User: What surface does this nanobody cover on its target, the UPF0235 protein CL472_11955 from an Acidobacteriota bacterium?

Target: MRVNVDPRDLEILDGPKGAALSVRVVPRAGRSKLSGIRQGALLVHLAAAPVKGAANQVLTLLLSTVLDVPRTRVRVISGEHARQKRLMIEGLSAAEVARRLVAAL

Starting nanobody: QVQLQESGGGLVQAGGSLRLSCAASGGTRGILAMAWFRQAPGKAREFAAGIDKVRDKIDYEDSVKGRFTISRDNAKNTMYLQMNSLKPEDTAVYYCAARTTWDENGYTKREEYAYWGKGTQVTVSS

Here is the predicted structure of the unmutated complex.
Amino acid sequence: MRVNVDPRDLEILDGPKGAALSVRVVPRAGRSKLSGIRQGALLVHLAAAPVKGAANQVLTLLLSTVLDVPRTRVRVISGEHARQKRLMIEGLSAAEVARRLVAAL
Amino acid sequence: QVQLQESGGGLVQAGGSLRLSCAASGGTRGILAMAWFRQAPGKAREFAAGIDKVRDKIDYEDSVKGRFTISRDNAKNTMYLQMNSLKPEDTAVYYCAARTTWDENGYTKREEYAYWGKGTQVTVSS
């Protein structure tokens, strides 16, 4: 059973080139998946080991796929080595990022 | 909530062509892989062709390589299977499948797909 997801629960900030999205990563999952919203952040399970660089690469690939933007427009801007991260999504407003993410959940 | 509907099946003579369509609706943005499986009479449902959307990778079962081409139209949320040079052994019910989970190695396995269409019959006469 899917949990209802409210786009207003995501903390996304508009900026001059796009939107900044908060993400919380759960590593060492069996499979990678966008898993909902937790305390304002997009919750993401990742199959990759919590090795520097590998998890961020999978995360940016998953988000670029779901958001339908080129991978180069999705970048980790804080929390590179942490489970709580902030990502820049270039070329989309915060409202559009929220809409697309809710549609994927 | 992902819903899949196949179309385009039918009867065709050996050597002919068909194009199958799979229209997706519902939570389609969460789809991370899609595939065509087929079930010949008396056999298990087996992978035929698939797309890993995360790595933009396409894979084919060996017996269809060079004859079948899988593609997508993102604007229509539709996946296609162009089947050329059809043989009687291609006779099967063809199923569209989708999953909202991902790993590098799992997208060819039937048990990893949560969403399935009802299937479309392809019959190839000799």

Reply: The site spans a largely hydrophobic helical face, a nearby basic loop and strand, and the target's C-terminal end. Every structure and binding effect here is computed rather than measured. The starting nanobody has no reliable pose, and its numbering is sequential.

User: Does p.Val54Leu, in CDR2, favour binding?

Reply: It is predicted to disfavour binding. Neither valine nor the longer leucine gives a dependable pose, so contacts cannot say why. The start remains the running best.

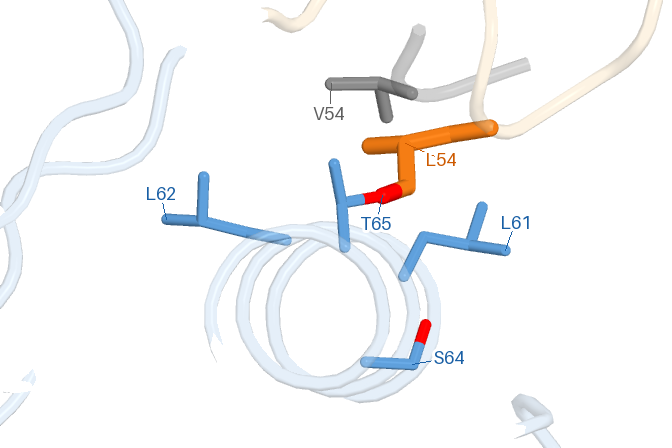
Mutation p.Val54Leu near target Leu61, Leu62 and Thr65, with the old side chain gray, the new one orange and target residues blue. Dashes in these pictures mark polar contacts in a single prediction; only those that persist from model to model count as bonds in the text.

User: How would you label p.Arg55Phe in CDR2 with p.Glu112Ser in CDR3?

Reply: Detrimental, by prediction. Two charges disappear, but the pose stays uncertain and their effects cannot be separated. The pair is dropped.

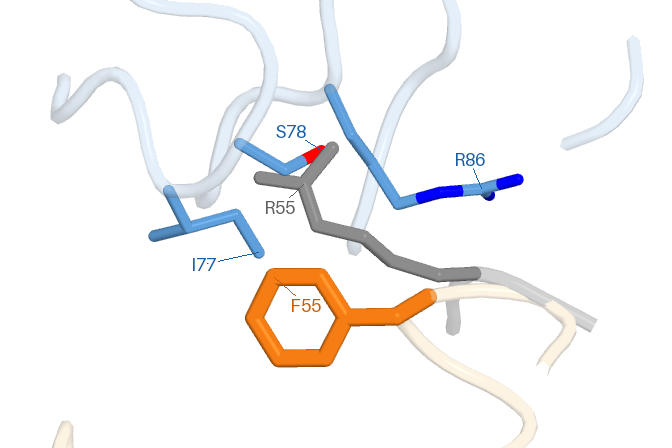
Mutation p.Arg55Phe near target Ile77, Ser78 and Arg86, with the old binder overlaid on the new pose.

User: Would p.Gly27Ala, in CDR1, hurt the binder's grip?

Reply: No, it should improve it. A credible pose appears, with the alanine brushing target Ala103, Ala104 and Leu105. Such light contact suggests that stiffening the loop may also help. This becomes the running best.

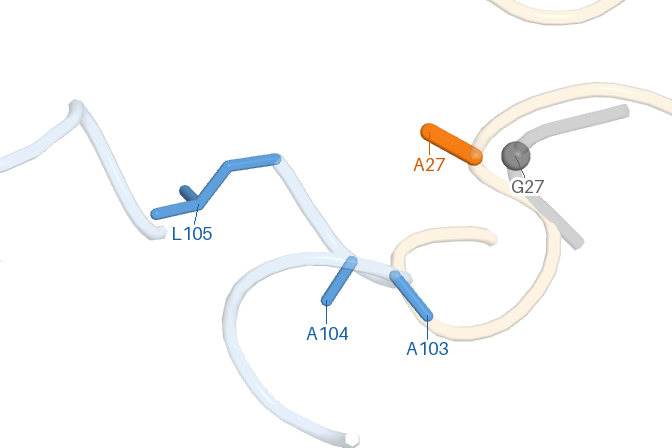
Mutation p.Gly27Ala beside target Ala103, Ala104 and Leu105.

User: What is expected of p.Leu32Ile, in CDR1?

Reply: Binding is likely much impaired. The leucine packs against target Leu62, whereas isoleucine leaves no reliable pose. Both are hydrophobic, so branching nearer the backbone may spoil the fit. Leucine stays.

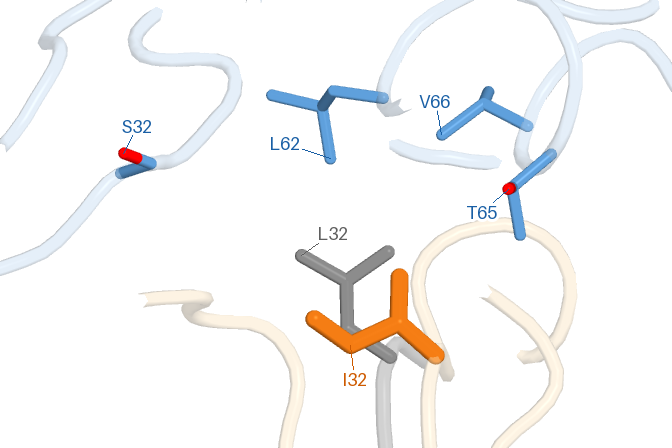
Mutation p.Leu32Ile near target Ser32, Leu62, Thr65 and Val66.

User: Is p.Gly30Ser with p.Leu32Gln, both in CDR1, favourable?

Reply: The pair is predicted to strongly disfavour binding and is dropped. Binder Gly30 grazes target Ala103 and Ala104, and binder Leu32 meets target Leu62, but the variant has no trustworthy pose. Polar glutamine may suit that leucine poorly, though serine could share the blame.

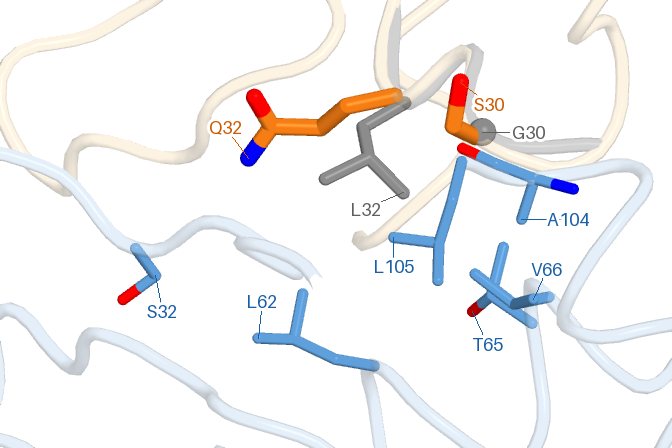
Mutations p.Gly30Ser and p.Leu32Gln, overlaid on the earlier pose, near target Leu62, Val66 and Ala104.

User: Which label fits p.Asn105Arg, in CDR3?

Reply: Beneficial in the model, making it the running best. The asparagine has no steady contact, while arginine sits near target Arg31, a like charge. Binder Asp103 gains a salt bridge to Arg31, perhaps outweighing that repulsion and the lost packing of binder Val54 on target Leu62 and binder Glu112 on Arg31.

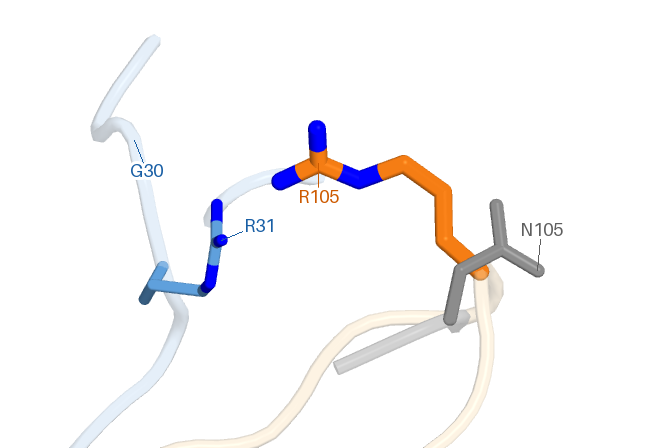
Mutation p.Asn105Arg beside target Gly30 and Arg31.

User: Would p.Val54His in CDR2 with p.Thr101Leu in CDR3 loosen the grip?

Reply: Yes, predicted binding weakens greatly. Binder Val54 rests on target Leu61, and binder Thr101 on target Arg31 and Lys33, but the variant cannot be placed reliably. Either a polar ring against leucine or a greasy group among charges could be responsible. Neither is kept.

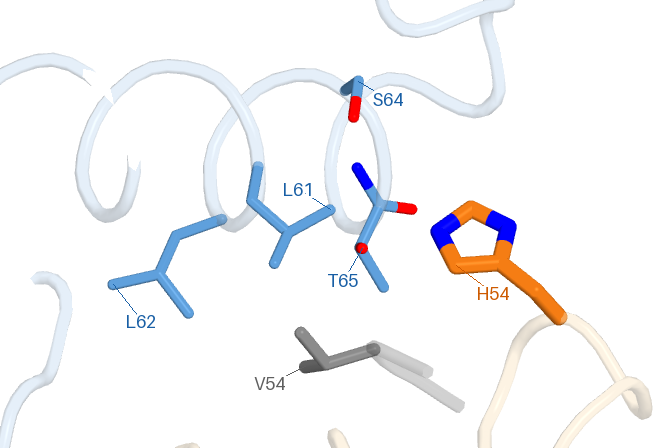
Mutation p.Val54His, overlaid on the earlier pose, near target Leu61, Leu62 and Thr65.

User: How does p.Ala27Val, in CDR1, compare with the running best?

Reply: Binding is likely far poorer. The alanine nestles against target Ala104, and with valine the pose becomes uncertain. This spot seems to suit a methyl group but not a branched chain, so alanine stays.

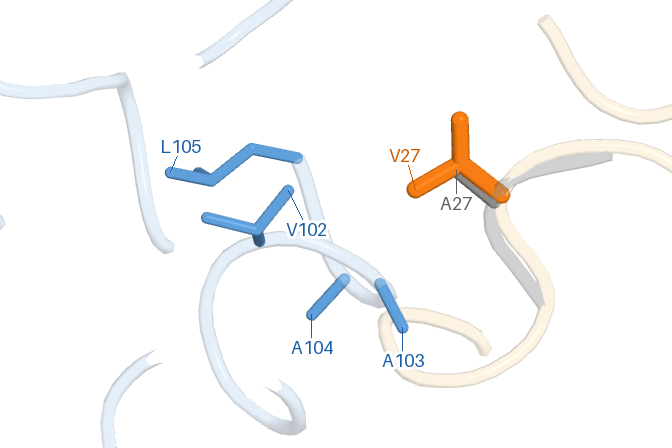
Mutation p.Ala27Val, overlaid on the earlier pose, beside target Ala103, Ala104 and Leu105.

User: Does p.Arg105His, in CDR3, help or hinder?

Reply: It is predicted to hinder binding, so arginine stays. Histidine has no steady contact, removing the like-charge approach to target Arg31, and binder Val54 regains target Leu62. Both changes look helpful, so the contacts do not explain the result.

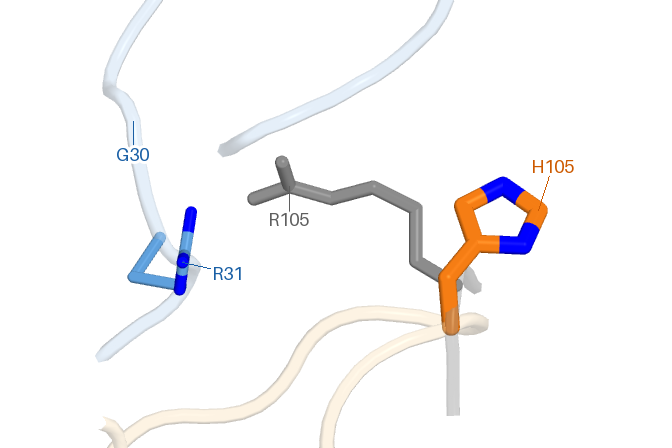
Mutation p.Arg105His near target Gly30 and Arg31.

User: And your label for p.Thr101Asp, in CDR3?

Reply: Beneficial, as computed. Aspartate keeps the threonine's packing on target Arg31 and Lys33 and adds a salt bridge to Arg31, plausibly complementing this basic patch. Binder Val54 returns to target Leu62, and binder Arg105 no longer crowds Arg31. This is the new running best.

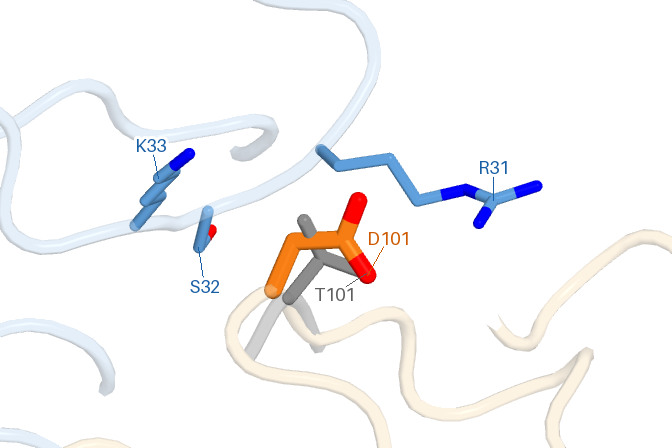
Mutation p.Thr101Asp beside target Arg31, Ser32 and Lys33.

User: Would p.Thr100Arg with p.Glu112Ser, both in CDR3, weaken the hold?

Reply: No, the pair should strengthen it, and both are carried forward. The threonine only skims target Ser32 and Lys33, while arginine hydrogen-bonds to the backbone of target Ala104 and Leu105, despite nearing target Arg2. Serine gives up the glutamate's salt bridge to target Arg31 for a faint touch.

Binder Arg29 gains packing on target Val66 but loses a backbone hydrogen bond with target Ala103, and binder Lys53's backbone bonds to target Arg71. The new bonds may drive the gain, but neither mutation can take sole credit.

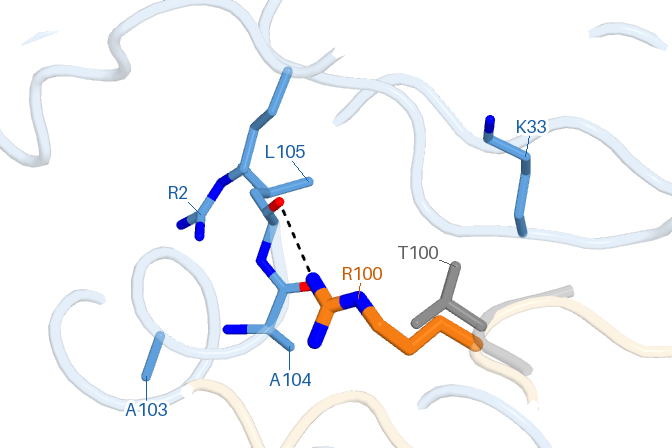
Mutation p.Thr100Arg near target Arg2, Lys33, Ala104 and Leu105.

User: What is the outlook for p.Arg99Leu, in CDR3?

Reply: Binding is likely impaired, so it is dropped. Leucine removes a like charge near target Arg31 and scarcely touches it, but binder Asp101 loses its salt bridge there. The arginine may help hold the loop in position.

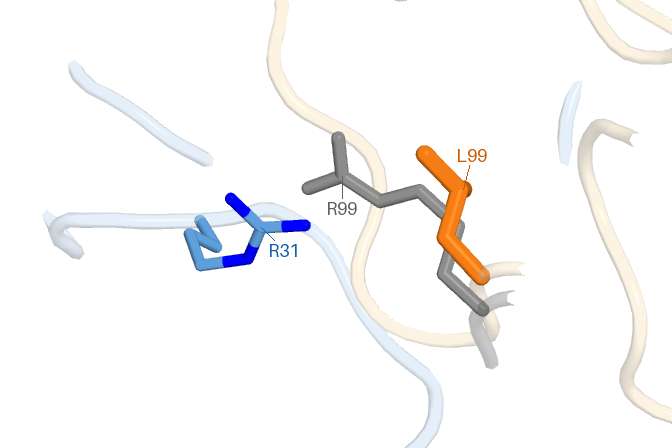
Mutation p.Arg99Leu near target Arg31.

User: Does p.Asp56Asn in CDR2 with p.Arg99Phe in CDR3 favour binding?

Reply: The prediction is strongly against the pair. The aspartate lightly touches target Arg71 and the arginine lies near target Arg31, while neither replacement makes steady contact. Binder Lys53, Val54 and Trp102 lose their holds on target Arg71, Leu62 and Val58, respectively, suggesting a wider shift that either mutation could cause. Both are dropped.

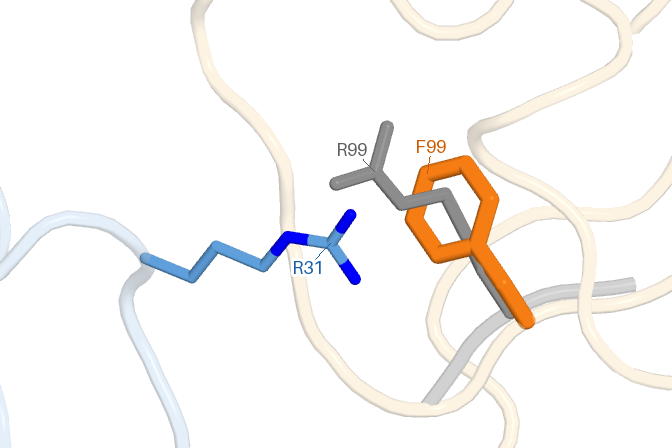
Mutation p.Arg99Phe near target Arg31.

User: How would you class p.Gly30Ile in CDR1 with p.Asp101Ile in CDR3?

Reply: Severely detrimental in the model, with no dependable pose left. One isoleucine adds bulk where glycine grazes target Ala104. The other replaces the aspartate that packs on target Arg31 and Lys33, and cannot form its salt bridge. Either could be costly, and neither is kept.

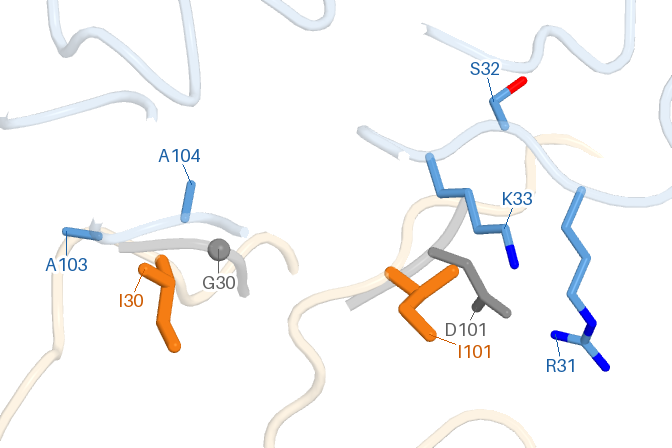
Mutations p.Gly30Ile and p.Asp101Ile near target Arg31, Lys33 and Ala104.

User: Would p.Trp102Tyr, in CDR3, hurt the grip?

Reply: Yes, it is expected to weaken binding sharply. Tyrosine keeps the backbone hydrogen bond with target Ser32 and the packing on target Val58, and even packs on Ser32. However, the backbones of binder Lys53 and Val54 lose their bonds to target Arg71. The larger tryptophan may set how the nanobody sits, and it stays.

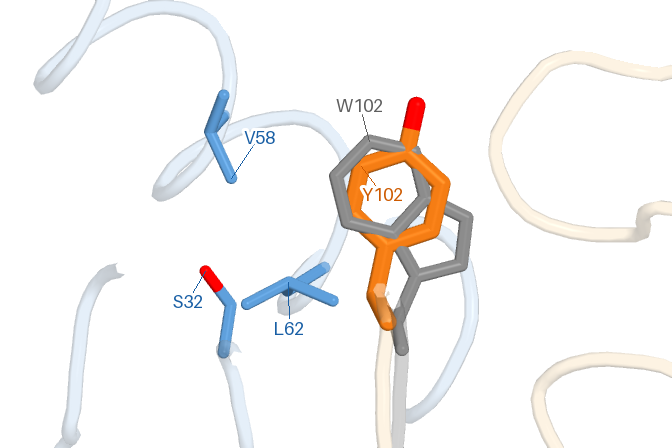
Mutation p.Trp102Tyr beside target Ser32, Val58 and Leu62.

User: How does p.Arg55Tyr in CDR2 with p.Ser112Glu in CDR3 compare?

Reply: Binding is likely much worse, so both are dropped. Tyrosine packs on target Leu61, where arginine only brushes Val58, Leu61 and Arg71. Glutamate turns serine's faint touch on target Arg31 into a salt bridge. Binder Val54 loses target Leu62, but the contacts hardly explain so large a fall.

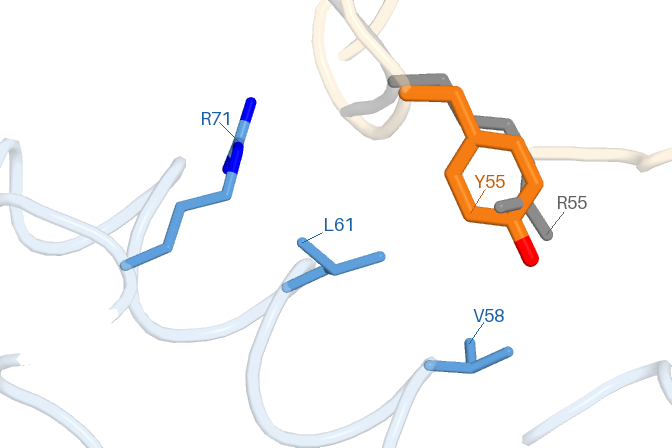
Mutation p.Arg55Tyr near target Val58, Leu61 and Arg71.

User: Is p.Asp103Glu, in CDR3, favourable?

Reply: It is predicted to disfavour binding. The aspartate now only skims target Gly30 and Arg31, while the longer glutamate forms a salt bridge with Arg31. Binder Val54 again leaves target Leu62, so the bridge may come at the expense of fit elsewhere. Aspartate stays.

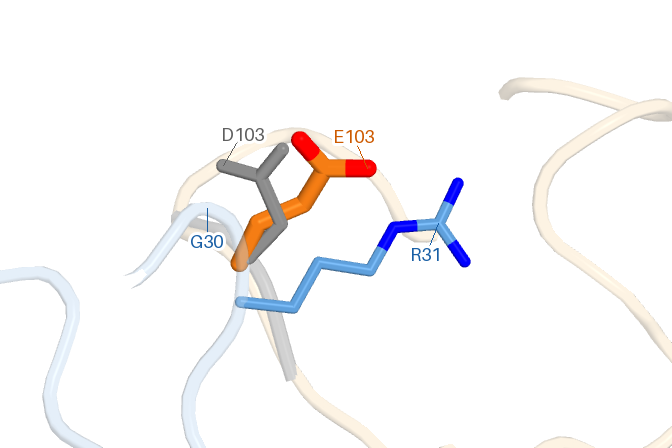
Mutation p.Asp103Glu beside target Gly30 and Arg31.

User: Which design is best overall, and what does this target want?

Reply: The best carries p.Gly27Ala, p.Thr100Arg, p.Thr101Asp, p.Asn105Arg and p.Glu112Ser. Its interface is confidently modelled, and its predicted binding is far better than the start's.

Final nanobody: QVQLQESGGGLVQAGGSLRLSCAASGATRGILAMAWFRQAPGKAREFAAGIDKVRDKIDYEDSVKGRFTISRDNAKNTMYLQMNSLKPEDTAVYYCAARRDWDERGYTKRESYAYWGKGTQVTVSS

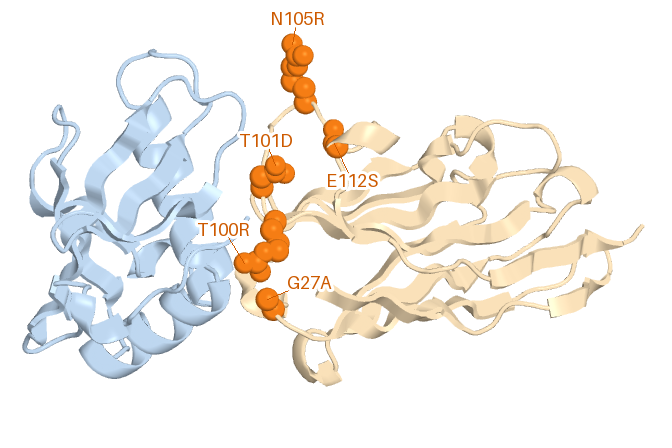
The final complex, with the target pale blue, the binder pale orange and side chains that differ from the start as orange spheres.

The predictions favour hydrophobic side chains of particular shapes on the helical face: binder Leu32 on target Leu62, Val54 on target Leu61 and Leu62, and Trp102 on target Val58. Backbone hydrogen bonds join binder Lys53 and Val54 to target Arg71, and binder Trp102 to target Ser32.

Near the target's C-terminus, they favour a small alanine at binder position 27 and long hydrogen-bond donors nearby, with binder Arg29 reaching the backbone of target Val66 and binder Arg100 that of target Ala104 and Leu105. At target Arg31, they favour aspartate at binder position 101, with binder Arg99 and Arg105 retained despite their charge.

They argue against branching at binder position 27, against seemingly conservative swaps at 32 and 102, and against assuming that another salt bridge to target Arg31 will help.